The target was the gelsolin-like domain-containing protein from a Thorarchaeota archaeon.

Target sequence: MATAYQMHDDGTTEEVKFEKSGLSDDGVYCIVDDSSKSIFLWKGRNADVRSKFVGARAASQIRSQHGNGYRVHPIDAGEEPSDFWDSFD

Starting nanobody, numbered sequentially along the chain: QVQLQESGGGLVQAGGSLRLSCAASERTDSIAAIGWFRQAPGREREFLAQIVLKIGLTYYAESVKDRTTISRDNAKNTVYLEMNNLNADDTGIYFCAAPERGSRVRPENFSYWGQGTQVTVSS

Folding the sequences together gives this model.
């Protein structure tokens, strides 16, 4: 089961379970997948600009902590790859 | 319960650097984050830095961010605090801490504390 981290505009984070219906359209989330060496920056449709900005900065920082092989993948809600929700083990 | 052990304190020269370690017990519940705090005599405990352990995300107090680095070592289950350009105001007891399980990771939510390590900066 994958884990997501909600990024708040005040710099706090909250661990949430990654499920098909678990991510809010109001939120910005980082999901780290070690098997694909990917950091997914999932942005809700209604997420405010400051939360998106904080999330993008956090994703970059998380990549630097994991090394050169990791890549950040921005994802807008509703535009996920067709198997996105099933691609994590 | 999470158990935390600080090390690396002692006497340092002004202008020098400190590197503190916080080792977490292998038998505790999952720990979401480690934060570092300090307390000088007669003052309130001051937040310095935190790191979310699974993803490496860091957050620093504004007063120290320019000279402070928090990091983790996955192989050693250890979190480090480095602080450069020390002065007498940095003297105090330094604590690592973990948040209550299930709480939002933020400076106000740290509940489980190590015993602390003394850092003394000579002028």
């Amino acid at each position: 089961m994958a884990t997501a981290y909600q990024m708040h505009d005040d710099g706090t984070t909250e661990e949430v379970k990654f499920e098909k219906s678990g991510l809010s359209d109001d939120g910005v989330y980082c999901i780290v997948d070690d098997s694909s060496k990917s950091i997914f920056l999932w942005k809700g449709r209604n997420a405010d600009v400051r939360s998106k900005f904080v999330g993008a900065r956090a994703a970059s920082q998380i990549r630097s902590q994991h090394g050169n092989g990791y890549r950040v993948h921005p994802i807008d809600a509703g535009e996920e790859p067709s198997d996105f929700w099933d691609s994590f083990d | 319960q999470v158990q935390l052990q600080e090390s690396g304190g002692g006497l340092v020269q002004a202008g020098g650097s400190l590197r503190l370690s916080c080792a977490a017990s292998e038998r505790t519940d999952s720990i979401a984050a480690i934060g570092w705090f300090r307390q000088a005599p007669g003052r309130e405990r001051e937040f310095l830095a935190q790191i979310v352990l699974k993803i490496g995300l860091t957050y620093y107090a504004e007063s120290v961010k320019d000279r402070t680095t928090i990091s983790r070592d996955n192989a050693k289950n250890t979190v480090y605090l480095e602080m450069n350009n020390l002065n007498a105001d940095d003297t105090g007891i330094y604590f690592c801490a973990a948040p209550e399980r299930g709480s939002r990771v933020r400076p106000e939510n740290f509940s489980y504390w190590g015993q602390g390590t003394q850092v003394t900066v000579s002028s």

All structures and binding outcomes described here came from a structure prediction model, and none was measured experimentally.

## Mutant 1: K54E+G56H

The first mutant altered two residues in the binder's CDR2 loop: Lys54, which formed a salt bridge with the target's Glu15, and Gly56, which grazed the target's Gln65. By the model, it was about as likely to bind as the starting design, which remained the incumbent, or best design so far.

Glu54 lay against the target's Tyr5 and hydrogen-bonded to it, while His56 rested on Gln65. These contacts may have compensated for the lost salt bridge.

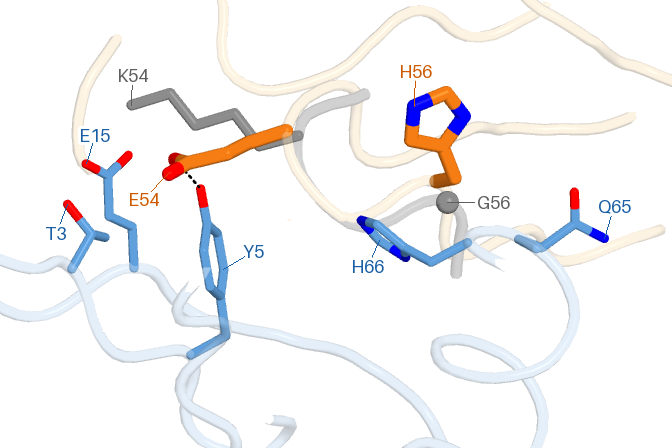
K54E+G56H, with old side chains in gray, new ones in orange, and target residues including Tyr5, Glu15 and Gln65 in blue. Here and below, any dashes link polar atoms that lie close in one sampled model; only those that persist from model to model count as bonds in the text.

## Mutant 2: R104S

In the binder's CDR3, Arg104 lay against the target's His8 and Thr12 and formed a salt bridge with its Glu14. Shortening it to serine left the modelled interaction essentially unchanged, and the incumbent stayed.

Ser104 touched Glu14 and hydrogen-bonded to it. Meanwhile, the binder's Arg106 gained a salt bridge to the target's Asp10 and a hydrogen bond to Thr12, so a neighboring arginine may have covered for the missing one.

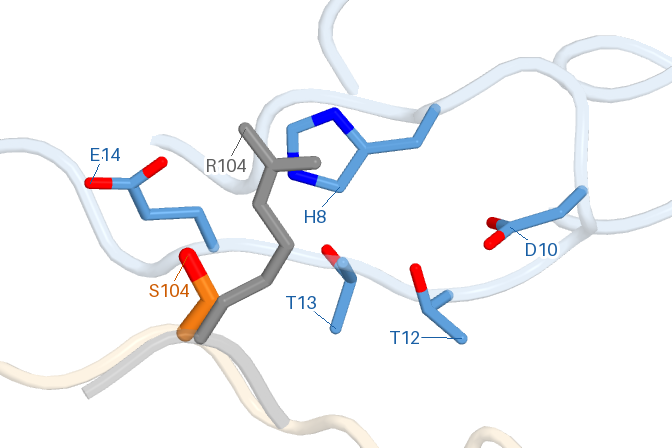
R104S beside the target's His8, Asp10, Thr12 and Glu14.

## Mutant 3: R104P+R106Y

Here proline replaced the binder's Arg104, the partner of the target's Glu14, and tyrosine replaced Arg106, which leaned on the target's Thr12. This mutant was less likely to bind, by the model, and was dropped.

It could not be placed reliably on the target. Removing both arginines may have ruled out the compensation proposed for R104S, and proline could also have distorted the loop.

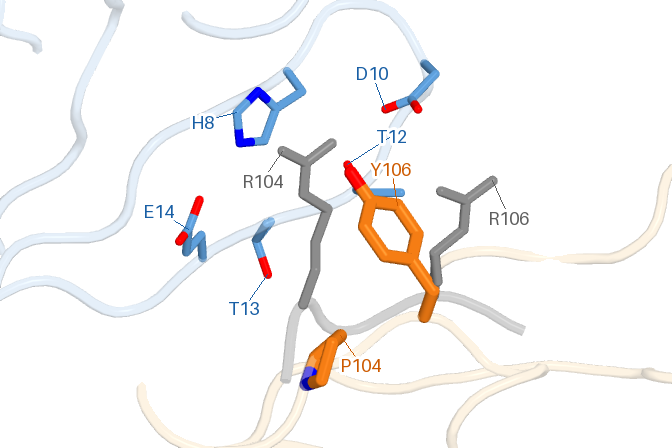
R104P+R106Y laid onto the earlier design's pose, near the target's Asp10, Thr12 and Glu14.

## Mutant 4: V52I+P99I

Isoleucine replaced both Val52 in CDR2, which touched the target's Tyr5, and Pro99 in CDR3, which had no consistent target contact. The modelled interaction got stronger, and this mutant became the incumbent.

Ile52 sat against the target's Thr13, while Ile99 found no steady partner. The salt bridge to the target's Glu15 passed from the binder's Lys54 to its Arg101. Releasing proline's backbone constraint may have let CDR3 settle differently, but the two changes were not tested separately.

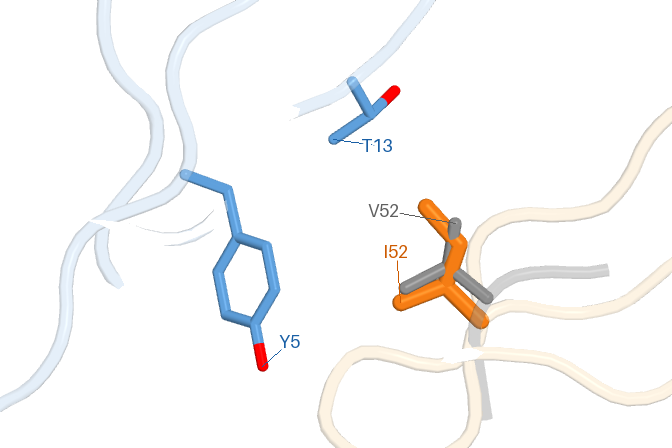
V52I with the target's Tyr5 and Thr13.

## Mutant 5: R104Y

In the new incumbent, the binder's Arg104 lay against the target's His8 and Thr12, hydrogen-bonded to both, and formed a salt bridge with Asp10. With tyrosine in its place, the nanobody was far less likely to bind, by the model, so arginine stayed.

No dependable arrangement of the complex emerged. A rigid, uncharged ring probably could not reproduce arginine's polar network, and it may have been harder to accommodate than the small serine tolerated earlier.

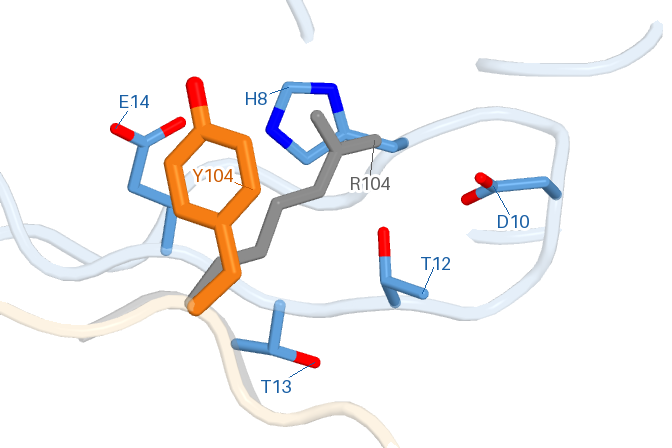
R104Y superimposed on the earlier design's pose, with the target's His8, Asp10 and Thr12.

## Mutant 6: L57V+R101E

The binder's Leu57, nestled against the target's Met7 and its helix residues Ala58, Gln61 and Ile62, became valine. The binder's Arg101, paired with the target's Glu15, became glutamate. The modelled interaction got much weaker, and neither change was kept.

The model could not settle on a placement, but chemistry suggested two causes. Valine might have been too short to fill the largely hydrophobic patch, and Glu101 might have repelled Glu15.

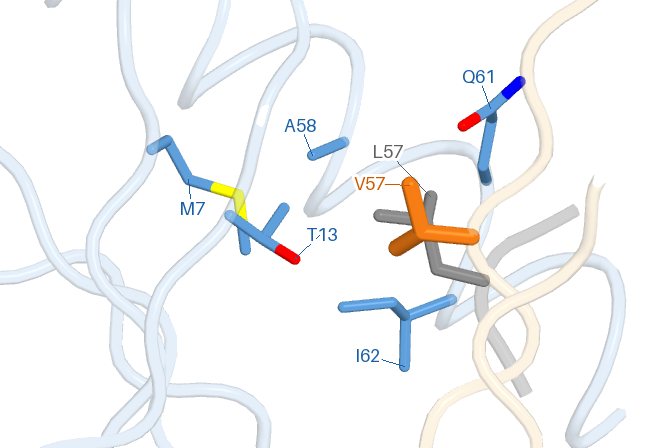
L57V among the target's Met7, Ala58, Gln61 and Ile62.

## Mutant 7: I55L+R104H

Leucine replaced Ile55 in CDR2, which contacted the target's Tyr5, Val32 and Ile62. Histidine replaced the binder's Arg104, which engaged the target's His8, Asp10 and Thr12. The model rated this mutant less likely to bind, and the incumbent stood.

Its contacts were too uncertain to read. Leucine's different branching may have fitted the hydrophobic patch poorly, or the shorter, mostly neutral histidine may have lost the pairing with Asp10.

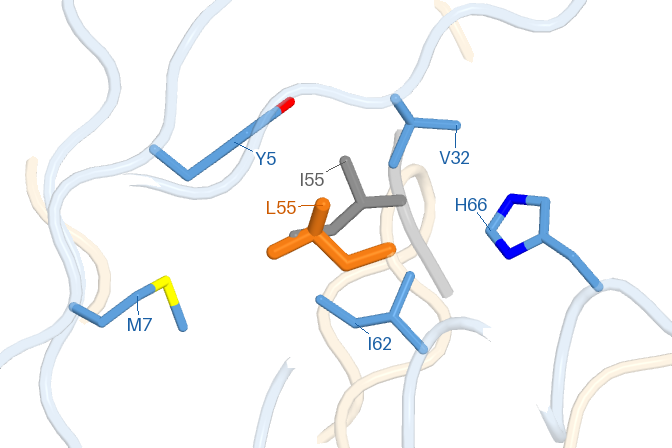
I55L beside the target's Tyr5, Val32 and Ile62.

## Mutant 8: S111N

Ser111 in CDR3, which had no lasting contact with the target, became asparagine. The modelled interaction held level, and the change was not adopted. Asn111 made no steady contact either, as might be expected of a mild polar swap away from the interface.

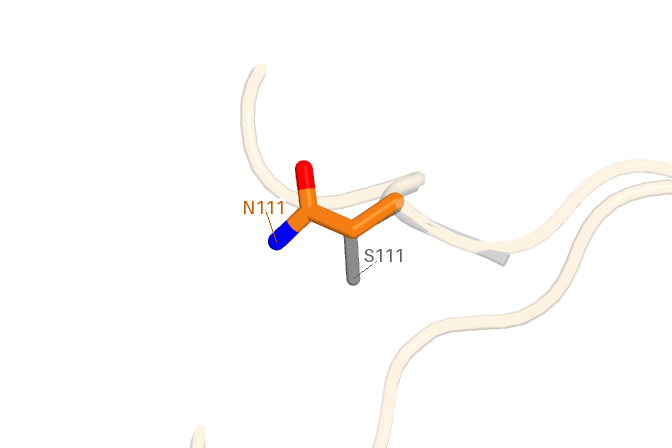
S111N, with no target residue close enough to be drawn.

## Mutant 9: I55P+G56A

Two CDR2 neighbors changed together: Ile55, seated against the target's Tyr5, Val32 and Ile62, and Gly56, which brushed the target's Gln65. Binding became far less likely, by the model, and the incumbent was retained.

The prediction gave no trustworthy geometry. Proline restricts the backbone, and alanine disfavors some conformations open to glycine, so the pair may have reshaped the loop as well as removing isoleucine's hydrophobic contacts.

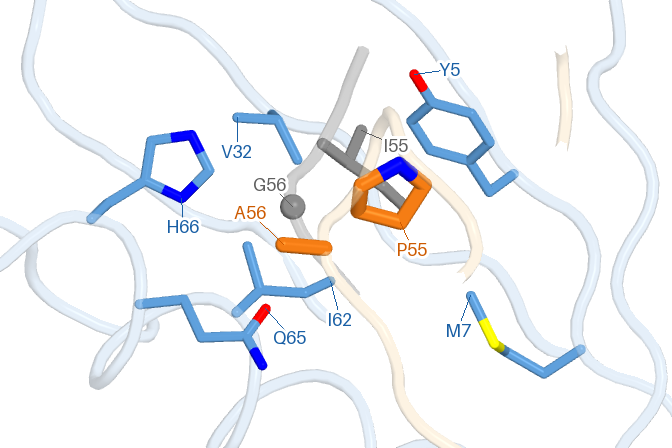
I55P+G56A with the target's Tyr5, Val32, Ile62 and Gln65.

## Mutant 10: I55M+R101F

Methionine took the place of the binder's Ile55 at the target's Tyr5, Val32 and Ile62, and phenylalanine replaced Arg101, the binder's partner for the target's Glu15. The result was a much weaker modelled interaction, and the mutant was set aside.

No clear binding mode was found. Phenylalanine could not supply a salt bridge, and flexible methionine may have fitted less snugly than isoleucine. Either change could have caused the loss.

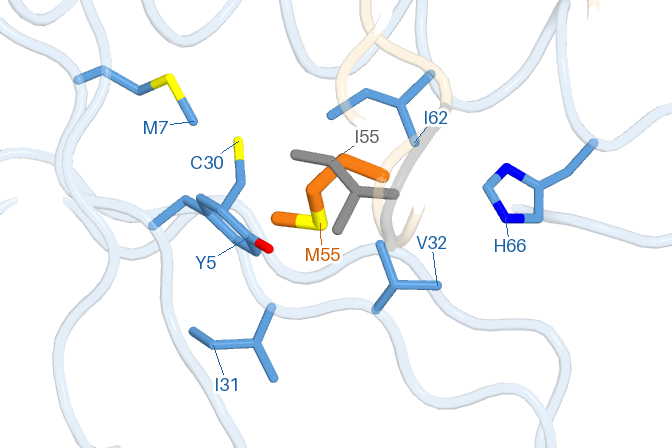
I55M near the target's Tyr5, Met7, Val32 and Ile62.

## Mutant 11: K54R+S103L

The binder's Lys54, by now resting on the target's Tyr5, became arginine, and Ser103 in CDR3, with no regular target contact, became leucine. This mutant was more likely to bind, by the model, and took over as the incumbent.

The contacts did not explain the gain. Arg54 only skimmed Tyr5, Leu103 had no steady partner, and the binder's Arg101 now sat near the target's Lys17, a normally unfavorable meeting of positive charges.

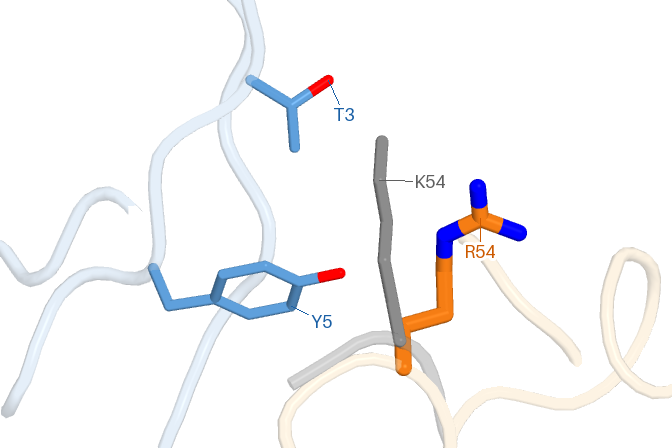
K54R with the target's Thr3 and Tyr5.

## Mutant 12: I52V+L103T

The binder's Ile52, which touched the target's Thr13, reverted to valine, and its Leu103, which had no stable contact, became threonine. The modelled interaction was about as strong as before, so the incumbent kept Ile52 and Leu103.

Val52 returned to the target's Tyr5, and Thr103 found no partner. The binder's Leu57 and Val105 picked up contacts with Thr13, its Arg106 settled on the target's Thr12, and its Arg101 was no longer close to the target's Lys17. Apparently neither larger side chain was essential, perhaps because neighbors could adjust.

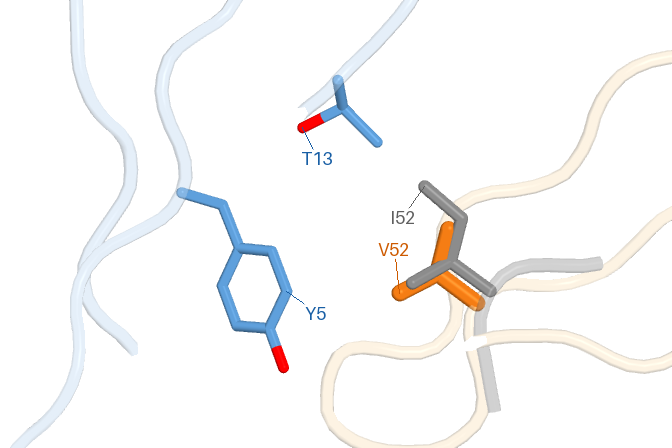
I52V alongside the target's Tyr5 and Thr13.

## Mutant 13: G56H+R106Y

Aromatic rings replaced the binder's Gly56 and Arg106, which only lightly touched the target's Gln65 and Thr12, respectively. By the model, the mutant was far less likely to bind, and it was discarded.

His56 lay against the target's Gln65 and His66, and Tyr106 against Thr12, so the contacts offered no obvious cause. G56H had been tolerated alongside K54E, whereas both mutants carrying R106Y had lost ground. That cast suspicion on R106Y, although it was never tested alone.

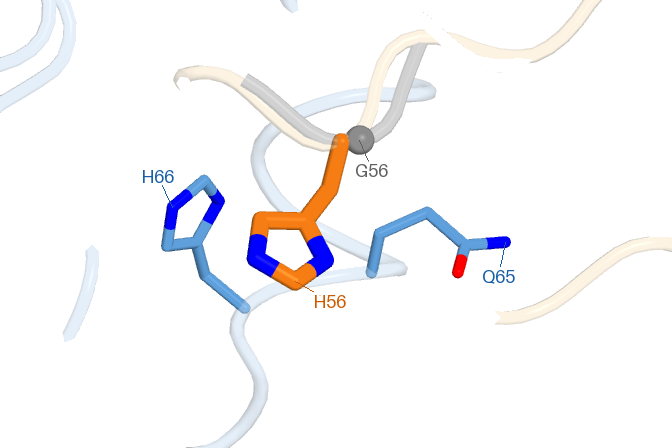
G56H next to the target's Gln65 and His66.

## Mutant 14: S111N

The swap of the binder's Ser111 for asparagine came up again in the current incumbent, where the serine still lacked a steady target contact. It made no appreciable difference to the modelled interaction and was not carried forward. Asn111 again found no partner, suggesting that this position contributed little.

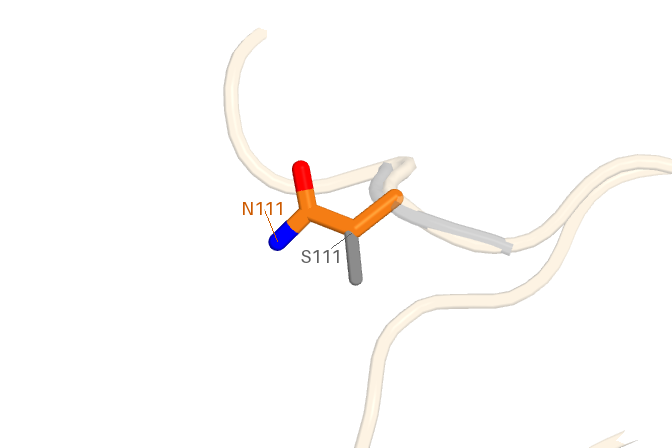
S111N, with no target residue within drawing range.

## Mutant 15: A32L

Ala32 in the binder's CDR1, which made no sustained contact with the target, was enlarged to leucine. The modelled interaction grew stronger, making this mutant the incumbent.

Leu32 reached the target's Glu15, and because the change came alone, the gain could be assigned to it. Glutamate has nonpolar methylene groups behind its charged tip. Leucine may have covered these while leaving the tip available to the binder's Arg101.

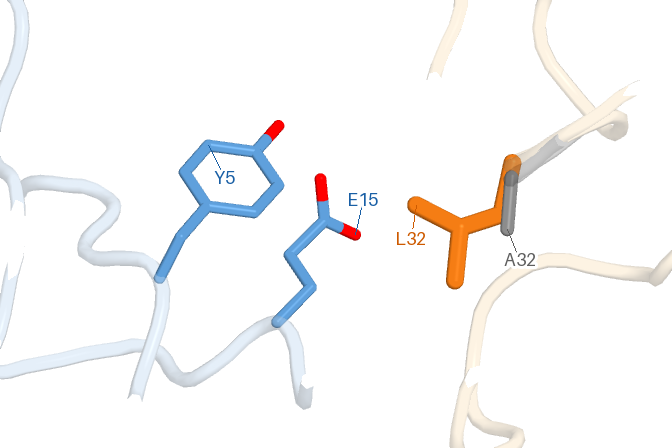
A32L with the target's Tyr5 and Glu15.

## Mutant 16: R104H

Histidine, this time as the only change, replaced the binder's Arg104, which still hydrogen-bonded to the target's His8 and Thr12 and paired with its Asp10. The model judged binding far less likely, and the incumbent held.

His104 touched and hydrogen-bonded to the target's Glu14 instead, probably lacking the reach and charge to maintain arginine's network. Serine had made similar contacts without penalty, but in the starting design, where Arg104 had not yet formed that network and Arg106 could step in.

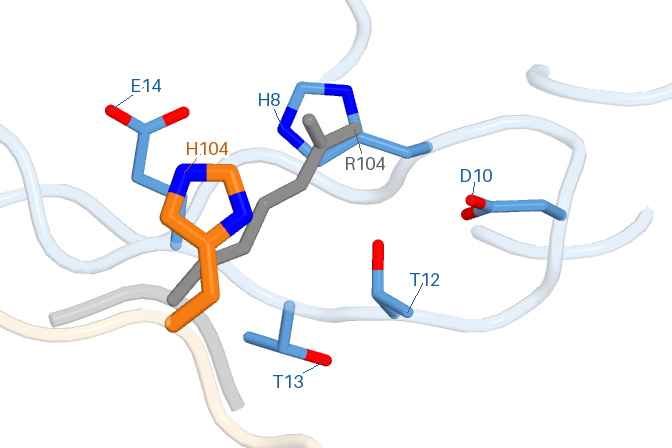
R104H among the target's His8, Asp10, Thr12 and Glu14.

## Mutant 17: R54K+V105R

The binder's Arg54, now near the target's Lys17, reverted to lysine. Val105 in CDR3, which lay against the target's Thr13 and shared a backbone-to-backbone hydrogen bond with it, became arginine. The modelled interaction weakened sharply, and both changes were dropped.

The nanobody's position was left uncertain. Since earlier incumbents had carried Lys54, V105R was the likelier cause, though unproven. Valine favors an extended backbone, and a long, charged replacement may have disturbed the pairing with the target's strand.

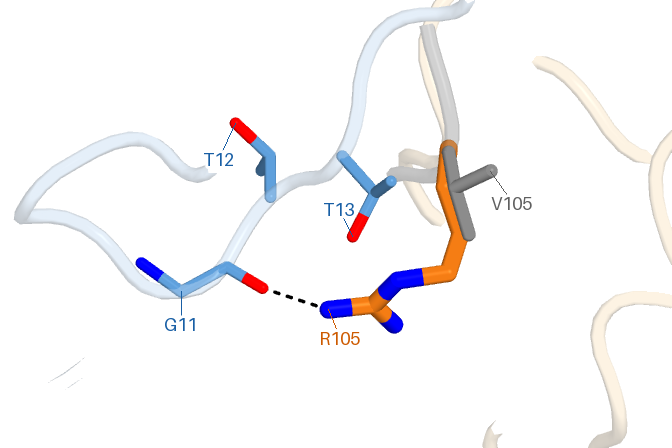
V105R beside the target's Gly11, Thr12 and Thr13.

## Mutant 18: L32P+I55F

Proline replaced the binder's Leu32, which rested on the target's Glu15, and phenylalanine replaced its Ile55, which contacted the target's Tyr5, Val32 and Ile62. This pair left the nanobody much less likely to bind, by the model, and was not kept.

No reliable complex was predicted. Proline may have removed the Glu15 contact and strained CDR1, while phenylalanine may have been too bulky for isoleucine's site.

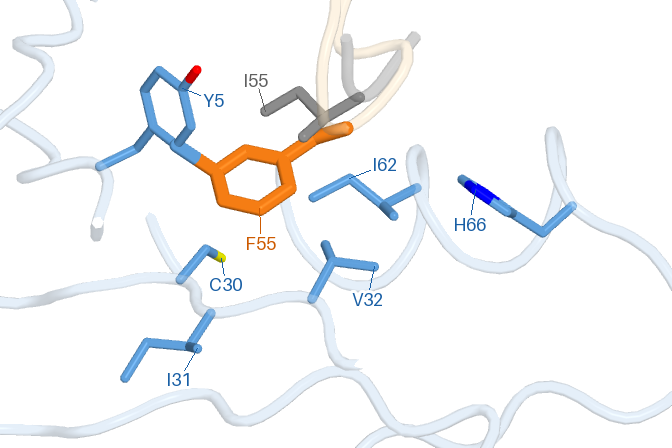
I55F with the target's Tyr5, Val32, Ile62 and His66.

## Mutant 19: I34V

Ile34 in CDR1, which had no persistent target contact, was trimmed to valine. The predicted likelihood of binding stayed about the same, and the incumbent remained. Val34 made no steady contact either, and the nanobody presumably absorbed the small loss of bulk.

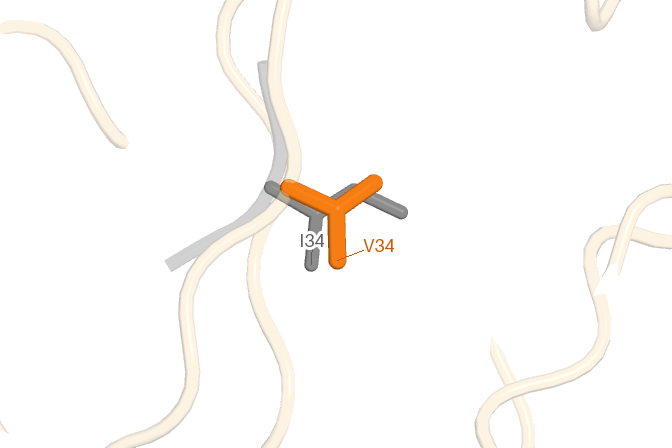
I34V, with no target residue near enough to show.

## The final design and what the target favored

The best design overall was mutant 15, carrying A32L+V52I+K54R+P99I+S103L. By the model, it was far more likely to bind than the starting nanobody, although its interface was predicted with only moderate confidence.

Final sequence: QVQLQESGGGLVQAGGSLRLSCAASERTDSILAIGWFRQAPGREREFLAQIILRIGLTYYAESVKDRTTISRDNAKNTVYLEMNNLNADDTGIYFCAAIERGLRVRPENFSYWGQGTQVTVSS

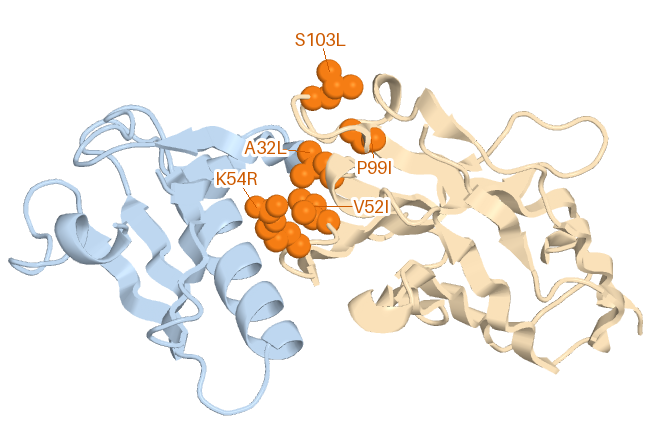
The whole final complex, with the target in pale blue, the binder in pale orange, and side chains that differ from the start as orange spheres.

The predictions favored branched hydrophobic side chains in CDR2, facing the target's strands and helix. The binder's Ile55 met the target's Tyr5, Val32 and Ile62, and its Leu57 met the target's Met7, Ala58, Gln61 and Ile62. Every mutant altering either lost ground, though always with a second change present. Binder position 52 accepted isoleucine or valine.

In CDR3, the model favored a long, positively charged side chain at position 104, where arginine engaged the target's His8, Asp10 and Thr12. Beside it, the binder's Val105 paired its backbone with the target's Thr13. The target's Glu15 was best served by a salt bridge from the binder's Arg101 and nonpolar contact from its Leu32, the only gain traced to a single change. Binder positions 34 and 111 were indifferent to the mild swaps tried, and the individual contributions of Arg54, Ile99 and Leu103 remained unresolved.

The predictions argued most clearly against tyrosine or histidine at binder position 104. On the weaker evidence of paired changes, they also favored avoiding a different shape at 55, a shorter side chain at 57, loss of positive charge at 101, arginine at 105, tyrosine at 106, and new prolines at positions that contact the target.